# Mutating a minibinder against a copper(I)-binding protein

The binder covers a patch of strands and loops on its target, a copper(I)-binding protein. The strands offer methionines, a phenylalanine and a histidine, while the loops add a valine and polar side chains, including glutamine and arginine. The binder is a helical minibinder of 80 residues.

Target sequence: MNARTTRTLAAALCLTAALAISGCSSSSSGSDSSSNASAGTKAGESAKPKMTVSGAFMPEPVNDKMAGAFMVIKNDSKTADKLLGVTSPLSDDLQVHETKDQKMQQVQSMDVPAGGELNLERGGNHIMFMGLKNKPNVGDKVTVELRFEKADPVKVELDVKERTYNPQNSTAH

Starting binder: QSEELRKKAKKALEYFLKHQIAGVPLTDEERKEMLKLFSEVLGKEAGEIFYNYEEEAKRNGGKVKFMSEKDLLKLFKFAQ

Backbone model:
Amino acid sequence: MNARTTRTLAAALCLTAALAISGCSSSSSGSDSSSNASAGTKAGESAKPKMTVSGAFMPEPVNDKMAGAFMVIKNDSKTADKLLGVTSPLSDDLQVHETKDQKMQQVQSMDVPAGGELNLERGGNHIMFMGLKNKPNVGDKVTVELRFEKADPVKVELDVKERTYNPQNSTAH
Amino acid sequence: QSEELRKKAKKALEYFLKHQIAGVPLTDEERKEMLKLFSEVLGKEAGEIFYNYEEEAKRNGGKVKFMSEKDLLKLFKFAQ
């Protein structure tokens, strides 16, 4: 009966500041009060997201030119975040790659959904090292630091595994 | 002519990185181009080694089979 009309009065207040918008009086600025409520995500009054990482590994590189890195990044918070970059003492050039329709490309960020995870896996999205200062061997650890838009940085140790290691592809016959 | 060969070699390396490092299977079009590029840059045997790995990936539901050390050494031998 009145549920949908009662909300109109609140929108009308927003419309006042943006008259130009409601035929344009929709408050360009009245909606600011509404958007201000939704914009509480920056630096958030609430707790920032906290990331946990599992299954982190690097297949043993062929040489000191290129290596892949894979892991699962979990965001158990209700605040979405983005992976912005990765650094390591091992390389000056780490790239985050998206794989879509069998095409991979470097991206500037990847979403880490609220209450979800970002899977970086062989055959999918991944981290690529372009140039290594030395070639690690099976059994070594390689440190990376993940940088997020909202969460604090996370240091991760990659286990260097055999070149053929892929925990996601065990459907052999 | 050597500049054209270097461009082909860079493209072949990009396909190798995608396939053997990232583990992303090549598309049908990329696979055919890769066979051609590897054969032209490294010789027919090198092209066939990689082509056979990609054929196996295609038959195995797109799952990349990573090269053995033996086959990798063959490829690098041809790169000399």

All structures here are modelled, and their effects on binding are computed rather than measured. Each trial mutates the binder and compares it with the parent sequence, the best design up to that point.

## 1. A22→D

What happens when A22→D puts an acid in helix 1?

Prediction: Predicted affinity decreases sharply. In the parent sequence, A22 rests against target M104 and H126 and forms a backbone hydrogen bond with target G123. With aspartate, no reliable binding position emerges. A likely reason is the cost of stripping water from a charge in this largely nonpolar site. Alanine stays.

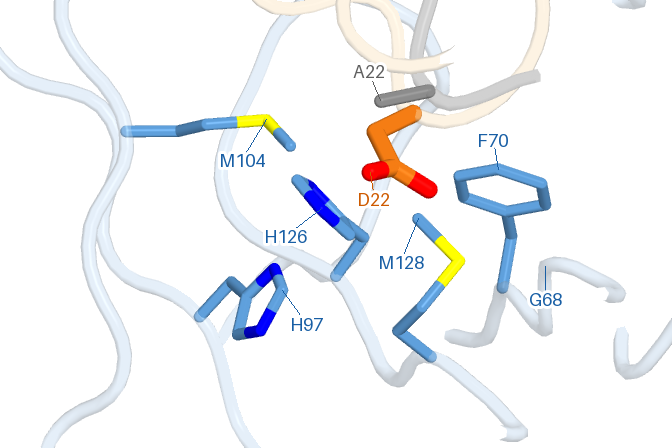
A22→D is laid onto the parent pose near target F70, M104, H126 and M128, with the old side chain gray, the new one orange and target residues blue. These views use one predicted model apiece and draw its polar contacts as dashes; a bond that most other predictions lack is treated as absent in the text.

## 2. P25→A

Does P25→A, which removes a rigid ring from the loop after helix 1, matter?

Prediction: Predicted binding is essentially unchanged. Binder P25 lies against target Q102 and hydrogen-bonds to it through the backbone. Alanine gives up the packing but keeps the bond, suggesting that the ring is dispensable. The parent sequence stands.

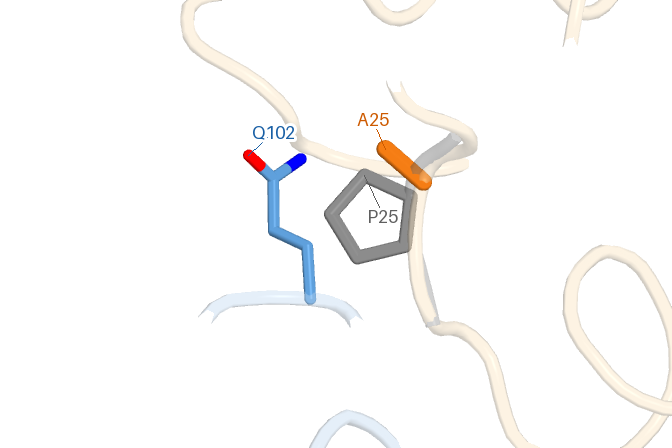
P25→A is shown beside target Q102.

## 3. F66→I

How does F66→I, from an aromatic to a branched loop side chain, fare?

Prediction: It ranks about level with the parent sequence. Binder F66 contacts target R122, T164 and N166. Isoleucine keeps the first two and trades the last for target R163, so an aromatic ring does not appear essential. The mutation is not kept.

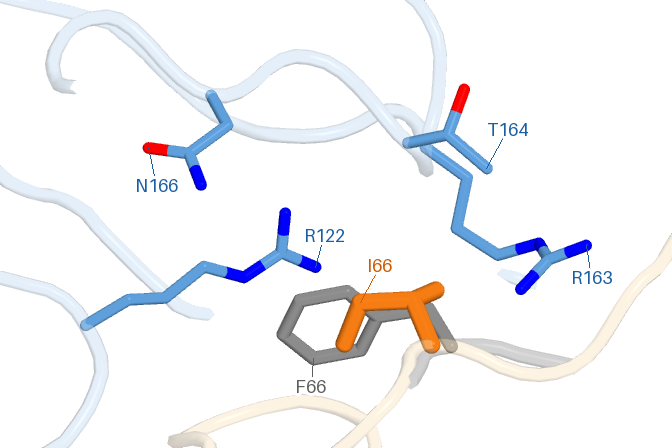
F66→I is shown with target R122, R163, T164 and N166.

## 4. L13→R and A22→S

What follows when L13→R and A22→S make helix 1 more polar?

Prediction: Predicted affinity holds about steady. Binder L13 only grazes target M66, and arginine finds no lasting partner. Binder S22 retains alanine's contacts and adds a hydrogen bond to target H126. That bond may merely repay the cost of taking the hydroxyl out of water. Neither mutation is carried forward.

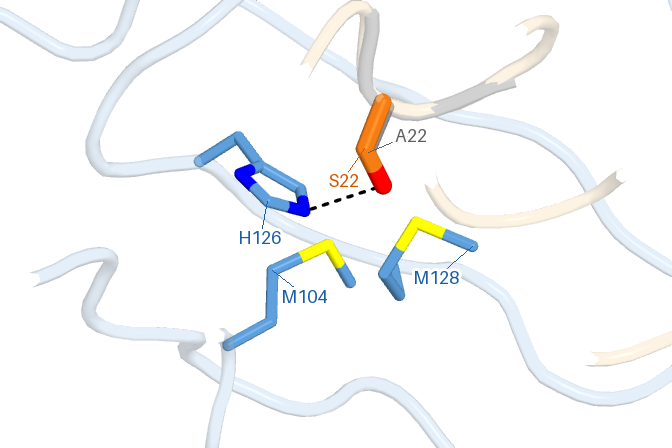
A22→S is shown with target M104, H126 and M128.

## 5. A22→L and K63→G

What is the effect of a bulkier side chain, A22→L, together with K63→G in a loop?

Prediction: The pair is expected neither to help nor to hurt. Leucine preserves alanine's contacts with target M104, H126 and G123, while binder I21 exchanges target M128 for R163. Glycine loses only lysine's faint contact with target N169. Position 22 seems to have room for a larger neutral residue, but the parent sequence remains.

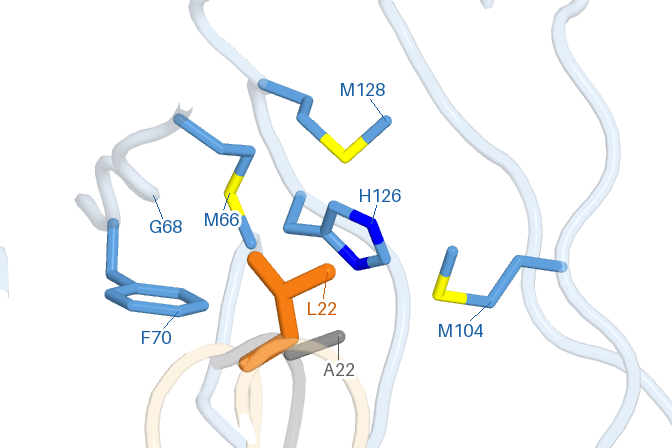
A22→L is shown among target M66, F70, M104, H126 and M128.

## 6. Q20→Y and A22→K

How does the design respond to Q20→Y and A22→K in helix 1?

Prediction: Predicted binding is greatly reduced. In the parent sequence, Q20 brushes target R122 and A22 sits against target M104 and H126. The variant cannot be placed with confidence. Since serine and leucine are tolerated at 22 and aspartate is not, charge is a plausible cause, although tyrosine may contribute. Both mutations are dropped.

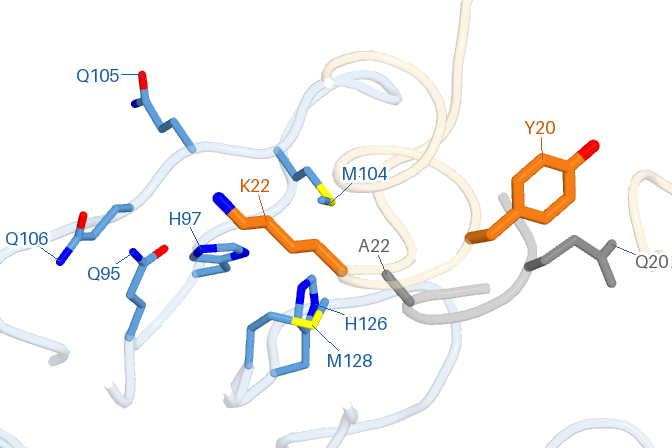
A22→K and Q20→Y are laid onto the parent pose with target H97, M104, H126 and M128.

## 7. G23→H

What does G23→H do by adding a side chain just after helix 1?

Prediction: The ranking hardly moves. Binder G23 skims target R122 and G123, whereas histidine leans on that arginine. Elsewhere, binder E69 gains a salt bridge to target R163 and binder A22 loses contact with target M104. These changes may offset each other, and glycine stays.

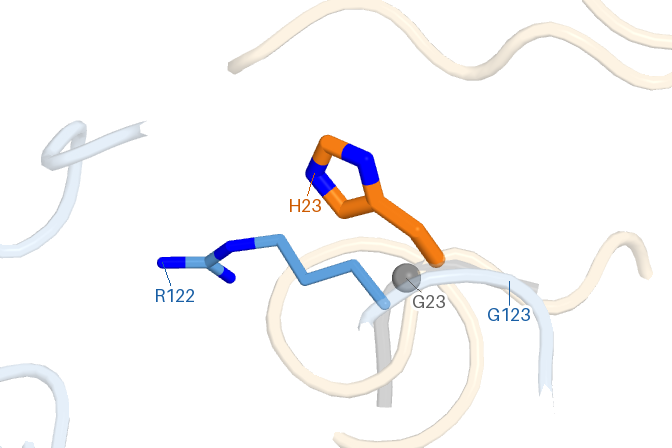
G23→H is shown beside target R122 and G123.

## 8. T27→S

Does trimming a methyl group from the same loop with T27→S change anything?

Prediction: Predicted binding stays about the same. Binder T27 has only marginal contact with target Q102, and serine has none that persists, so there seems little to lose. The parent sequence is retained.

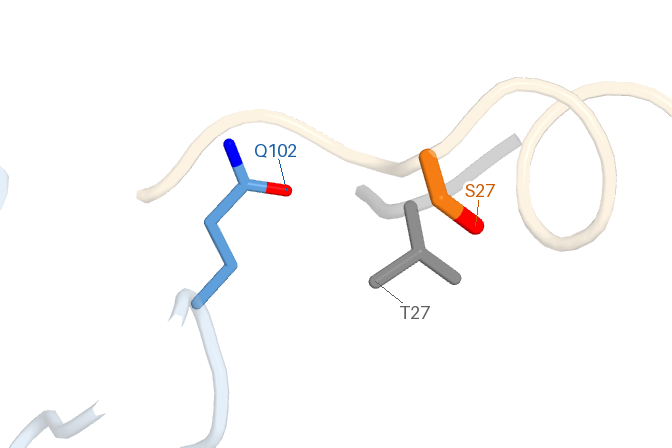
T27→S is shown near target Q102.

## 9. E14→L

What comes of E14→L, which replaces an acid in helix 1 with a hydrophobic residue?

Prediction: Predicted affinity increases. Neither side chain makes steady contact with the target, and binder A22 loses its packing against target M104, so the contacts do not explain the gain. Leucine might stabilize the helix, or removing the charge might help. E14→L joins the parent sequence.

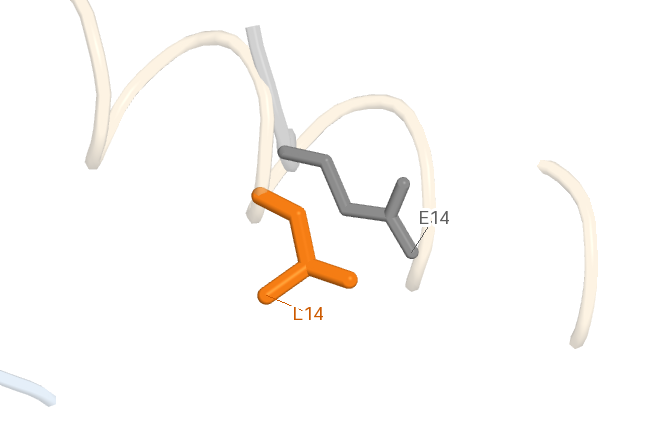
E14→L is shown with no target residue close enough to draw.

## 10. L17→Q

How does a polar amide fare in helix 1 with L17→Q?

Prediction: The variant ranks alongside the new parent sequence. Binder L17 touches target M66, M128 and M130, and glutamine keeps all but the last. Its methylene groups may supply enough nonpolar surface for these flexible methionines. Leucine stays.

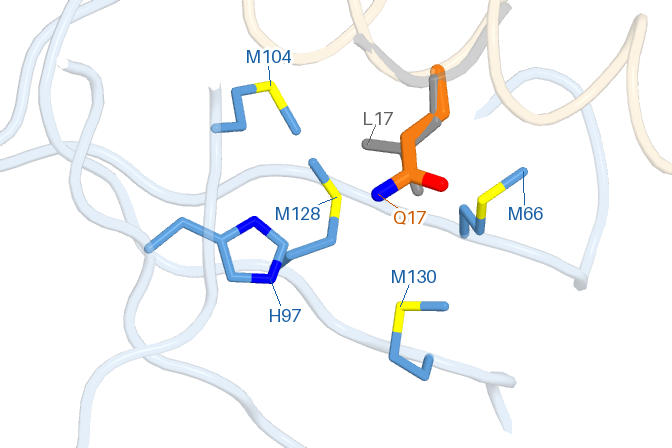
L17→Q is shown with target M66, M104, M128 and M130.

## 11. S39→E

What happens when S39→E adds a negative charge to helix 2?

Prediction: Little change in binding is expected. Neither serine nor glutamate engages the target steadily. Binder P25 loses its packing against target Q102, a loss also tolerated in trial 2. The mutation is left behind.

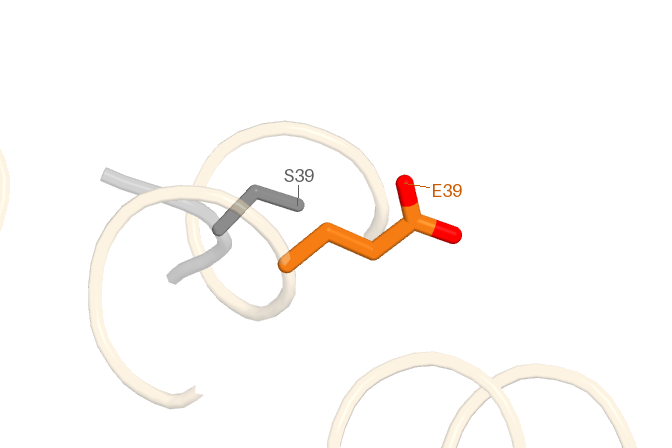
S39→E is shown with no target residue within drawing range.

## 12. L72→Y

Does L72→Y, bringing a ring and a hydroxyl to helix 4, alter the ranking?

Prediction: It ranks about the same. Like leucine, tyrosine lies against target V62 and R163, and it adds a hydrogen bond to that valine's backbone. However, binder E69 approaches the like charge of target E60, binder L17 leaves target M130, and binder M67 loses its backbone hydrogen bond to target R163. Gains and losses may cancel, and the parent sequence stands.

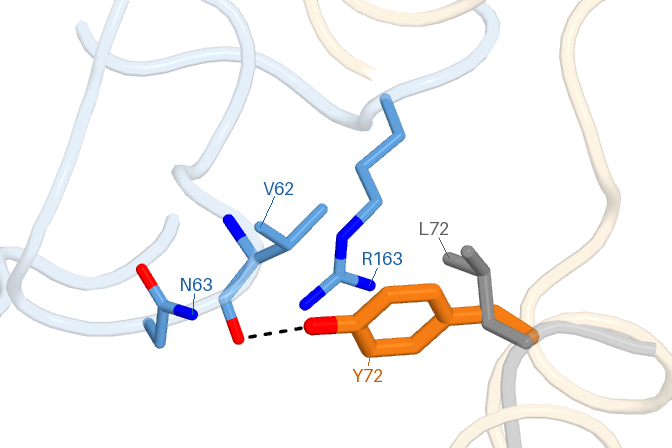
L72→Y is shown with target V62, N63 and R163, with the old binder laid onto the new pose.

## 13. L17→I and K18→R

What do two conservative mutations in helix 1, L17→I and K18→R, do together?

Prediction: They are expected to hurt binding severely. In the parent sequence, L17 meets target M66, M128 and M130, while K18 lies along target M104 and hydrogen-bonds to the backbone of target Q102. The variant has no dependable docked arrangement. Isoleucine's branch near the backbone or arginine's broad tip might fit poorly, but their effects cannot be separated. Neither is kept.

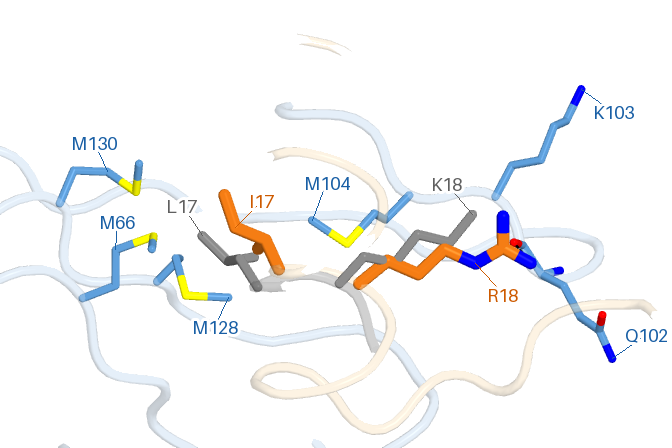
L17→I and K18→R are shown with target M66, Q102, M104, M128 and M130.

## 14. V24→A and E69→Q

How does V24→A in a loop combine with E69→Q in helix 4?

Prediction: Predicted binding is reduced. Binder V24 nestles against target T99, Q102 and G123, whereas binder E69 scarcely reaches target R163. The variant's placement is uncertain. Alanine may leave valine's space unfilled, though removing the acid could also matter. Both mutations are discarded.

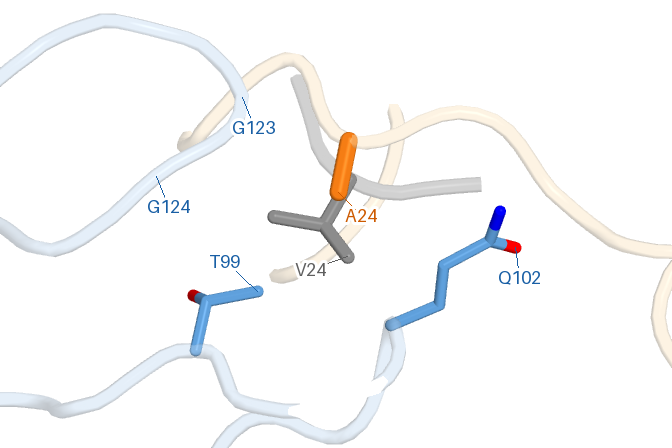
V24→A is shown with target T99, Q102, G123 and G124.

## 15. F66→Y and F78→L

What results from replacing two phenylalanines through F66→Y and F78→L?

Prediction: The variant ranks lower. Binder Y66 keeps phenylalanine's contact with target T164 but exchanges target R122 for R163. The binder shifts, and its P25 no longer rests against target Q102. Binder position 78, in helix 4, has no stable target contact either way, but could act through the fold. The parent sequence stays.

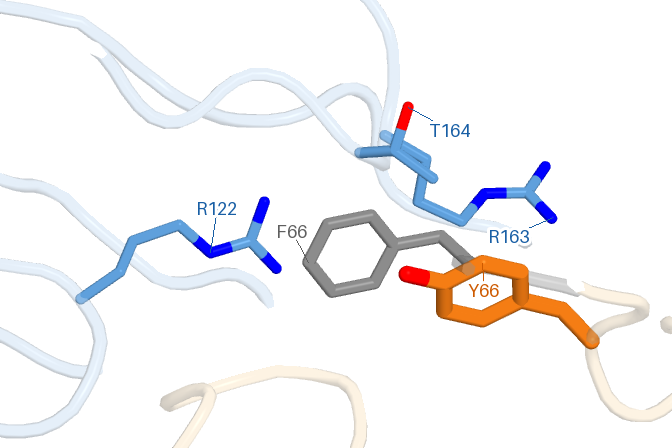
F66→Y is shown with target R122, R163 and T164, with the old binder laid onto the new pose.

## 16. F66→L

What does F66→L do alone?

Prediction: Predicted affinity decreases. Like tyrosine, leucine contacts target R163 and T164 but lets go of target R122. Isoleucine, tolerated in an earlier parent sequence, keeps that contact. This suggests that packing against target R122 matters more than hydrophobicity alone. Phenylalanine remains.

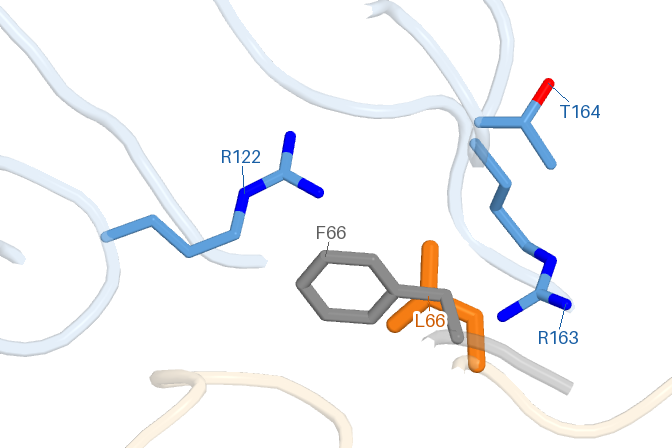
F66→L is shown with target R122, R163 and T164.

## 17. K18→A and S68→P

What happens with K18→A in helix 1 and S68→P in the loop before helix 4?

Prediction: Predicted binding is greatly improved. Binder K18 reaches target Q102 and M104, whereas alanine sits against target M66 as the binder shifts. Binder L14 now meets target K65 and M66, and binder H19 meets target M104. In exchange, binder L13 leaves target M66, and binder L17 leaves target M128 and M130. Proline, like serine, only brushes target R163.

The shorter side chain may let helix 1 settle around target M66, while proline may stiffen its loop. Neither is tested alone, so the credit belongs to the pair. Both enter the parent sequence.

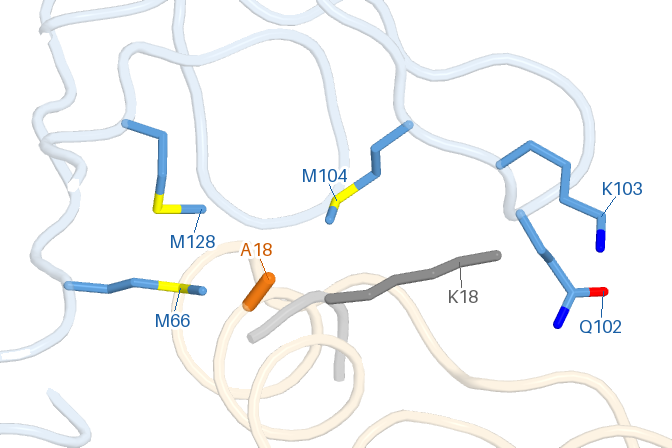
K18→A is shown with target M66, Q102, K103, M104 and M128.

## 18. L17→Q

How does L17→Q fare in the shifted interface?

Prediction: Predicted binding is again about unchanged. Glutamine keeps leucine's contact with target M66 and adds a hydrogen bond to target N63, while binder Q20 gains one to target R163. These bonds may simply replace bonds to water. Leucine is retained.

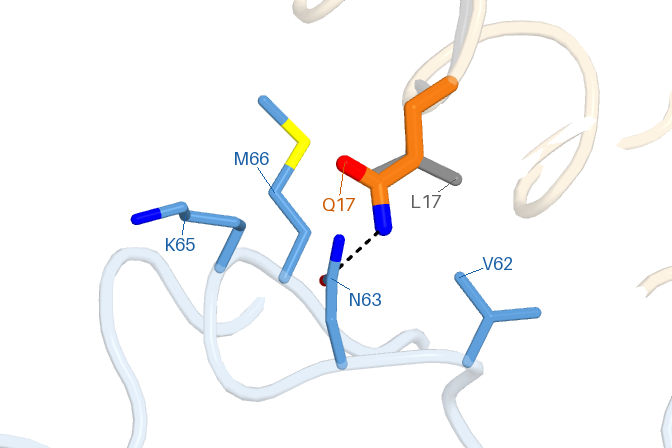
L17→Q is shown with target V62, N63, K65 and M66.

## The best design

The design from trial 17 carries E14→L, K18→A and S68→P. It ranks far higher than the start, and its interface is predicted with confidence.

Final binder: QSEELRKKAKKALLYFLAHQIAGVPLTDEERKEMLKLFSEVLGKEAGEIFYNYEEEAKRNGGKVKFMPEKDLLKLFKFAQ

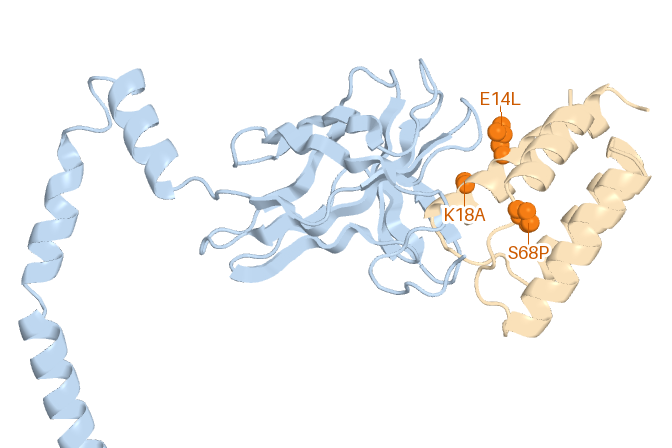
The final complex shows the target in pale blue and the binder in pale orange, with the side chains from E14→L, K18→A and S68→P as orange spheres.

## What this target wants from a binder

The predictions favor a largely nonpolar face on helix 1, with binder L14, L17, A18 and I21 gathered around target M66. Position 17 also accepts glutamine, and alanine at 18 is favored in combination with proline at 68. Binder position 22, against target M104 and H126, suits an uncharged residue such as alanine, serine or leucine.

In the loops, the predictions favor keeping binder V24 beside target T99 and Q102, and phenylalanine or isoleucine at binder position 66 to reach target R122. The binder's backbone hydrogen-bonds to target Q102, R122, G123 and R163. Binder E30 pairs with target K103, and helix 4 covers target V62.

The predictions argue against charge at binder position 22 and leucine at 66, and against the pairs L17→I with K18→R, V24→A with E69→Q, and F66→Y with F78→L. They give little reason to chase extra hydrogen bonds or salt bridges, which repeatedly appear without raising the ranking.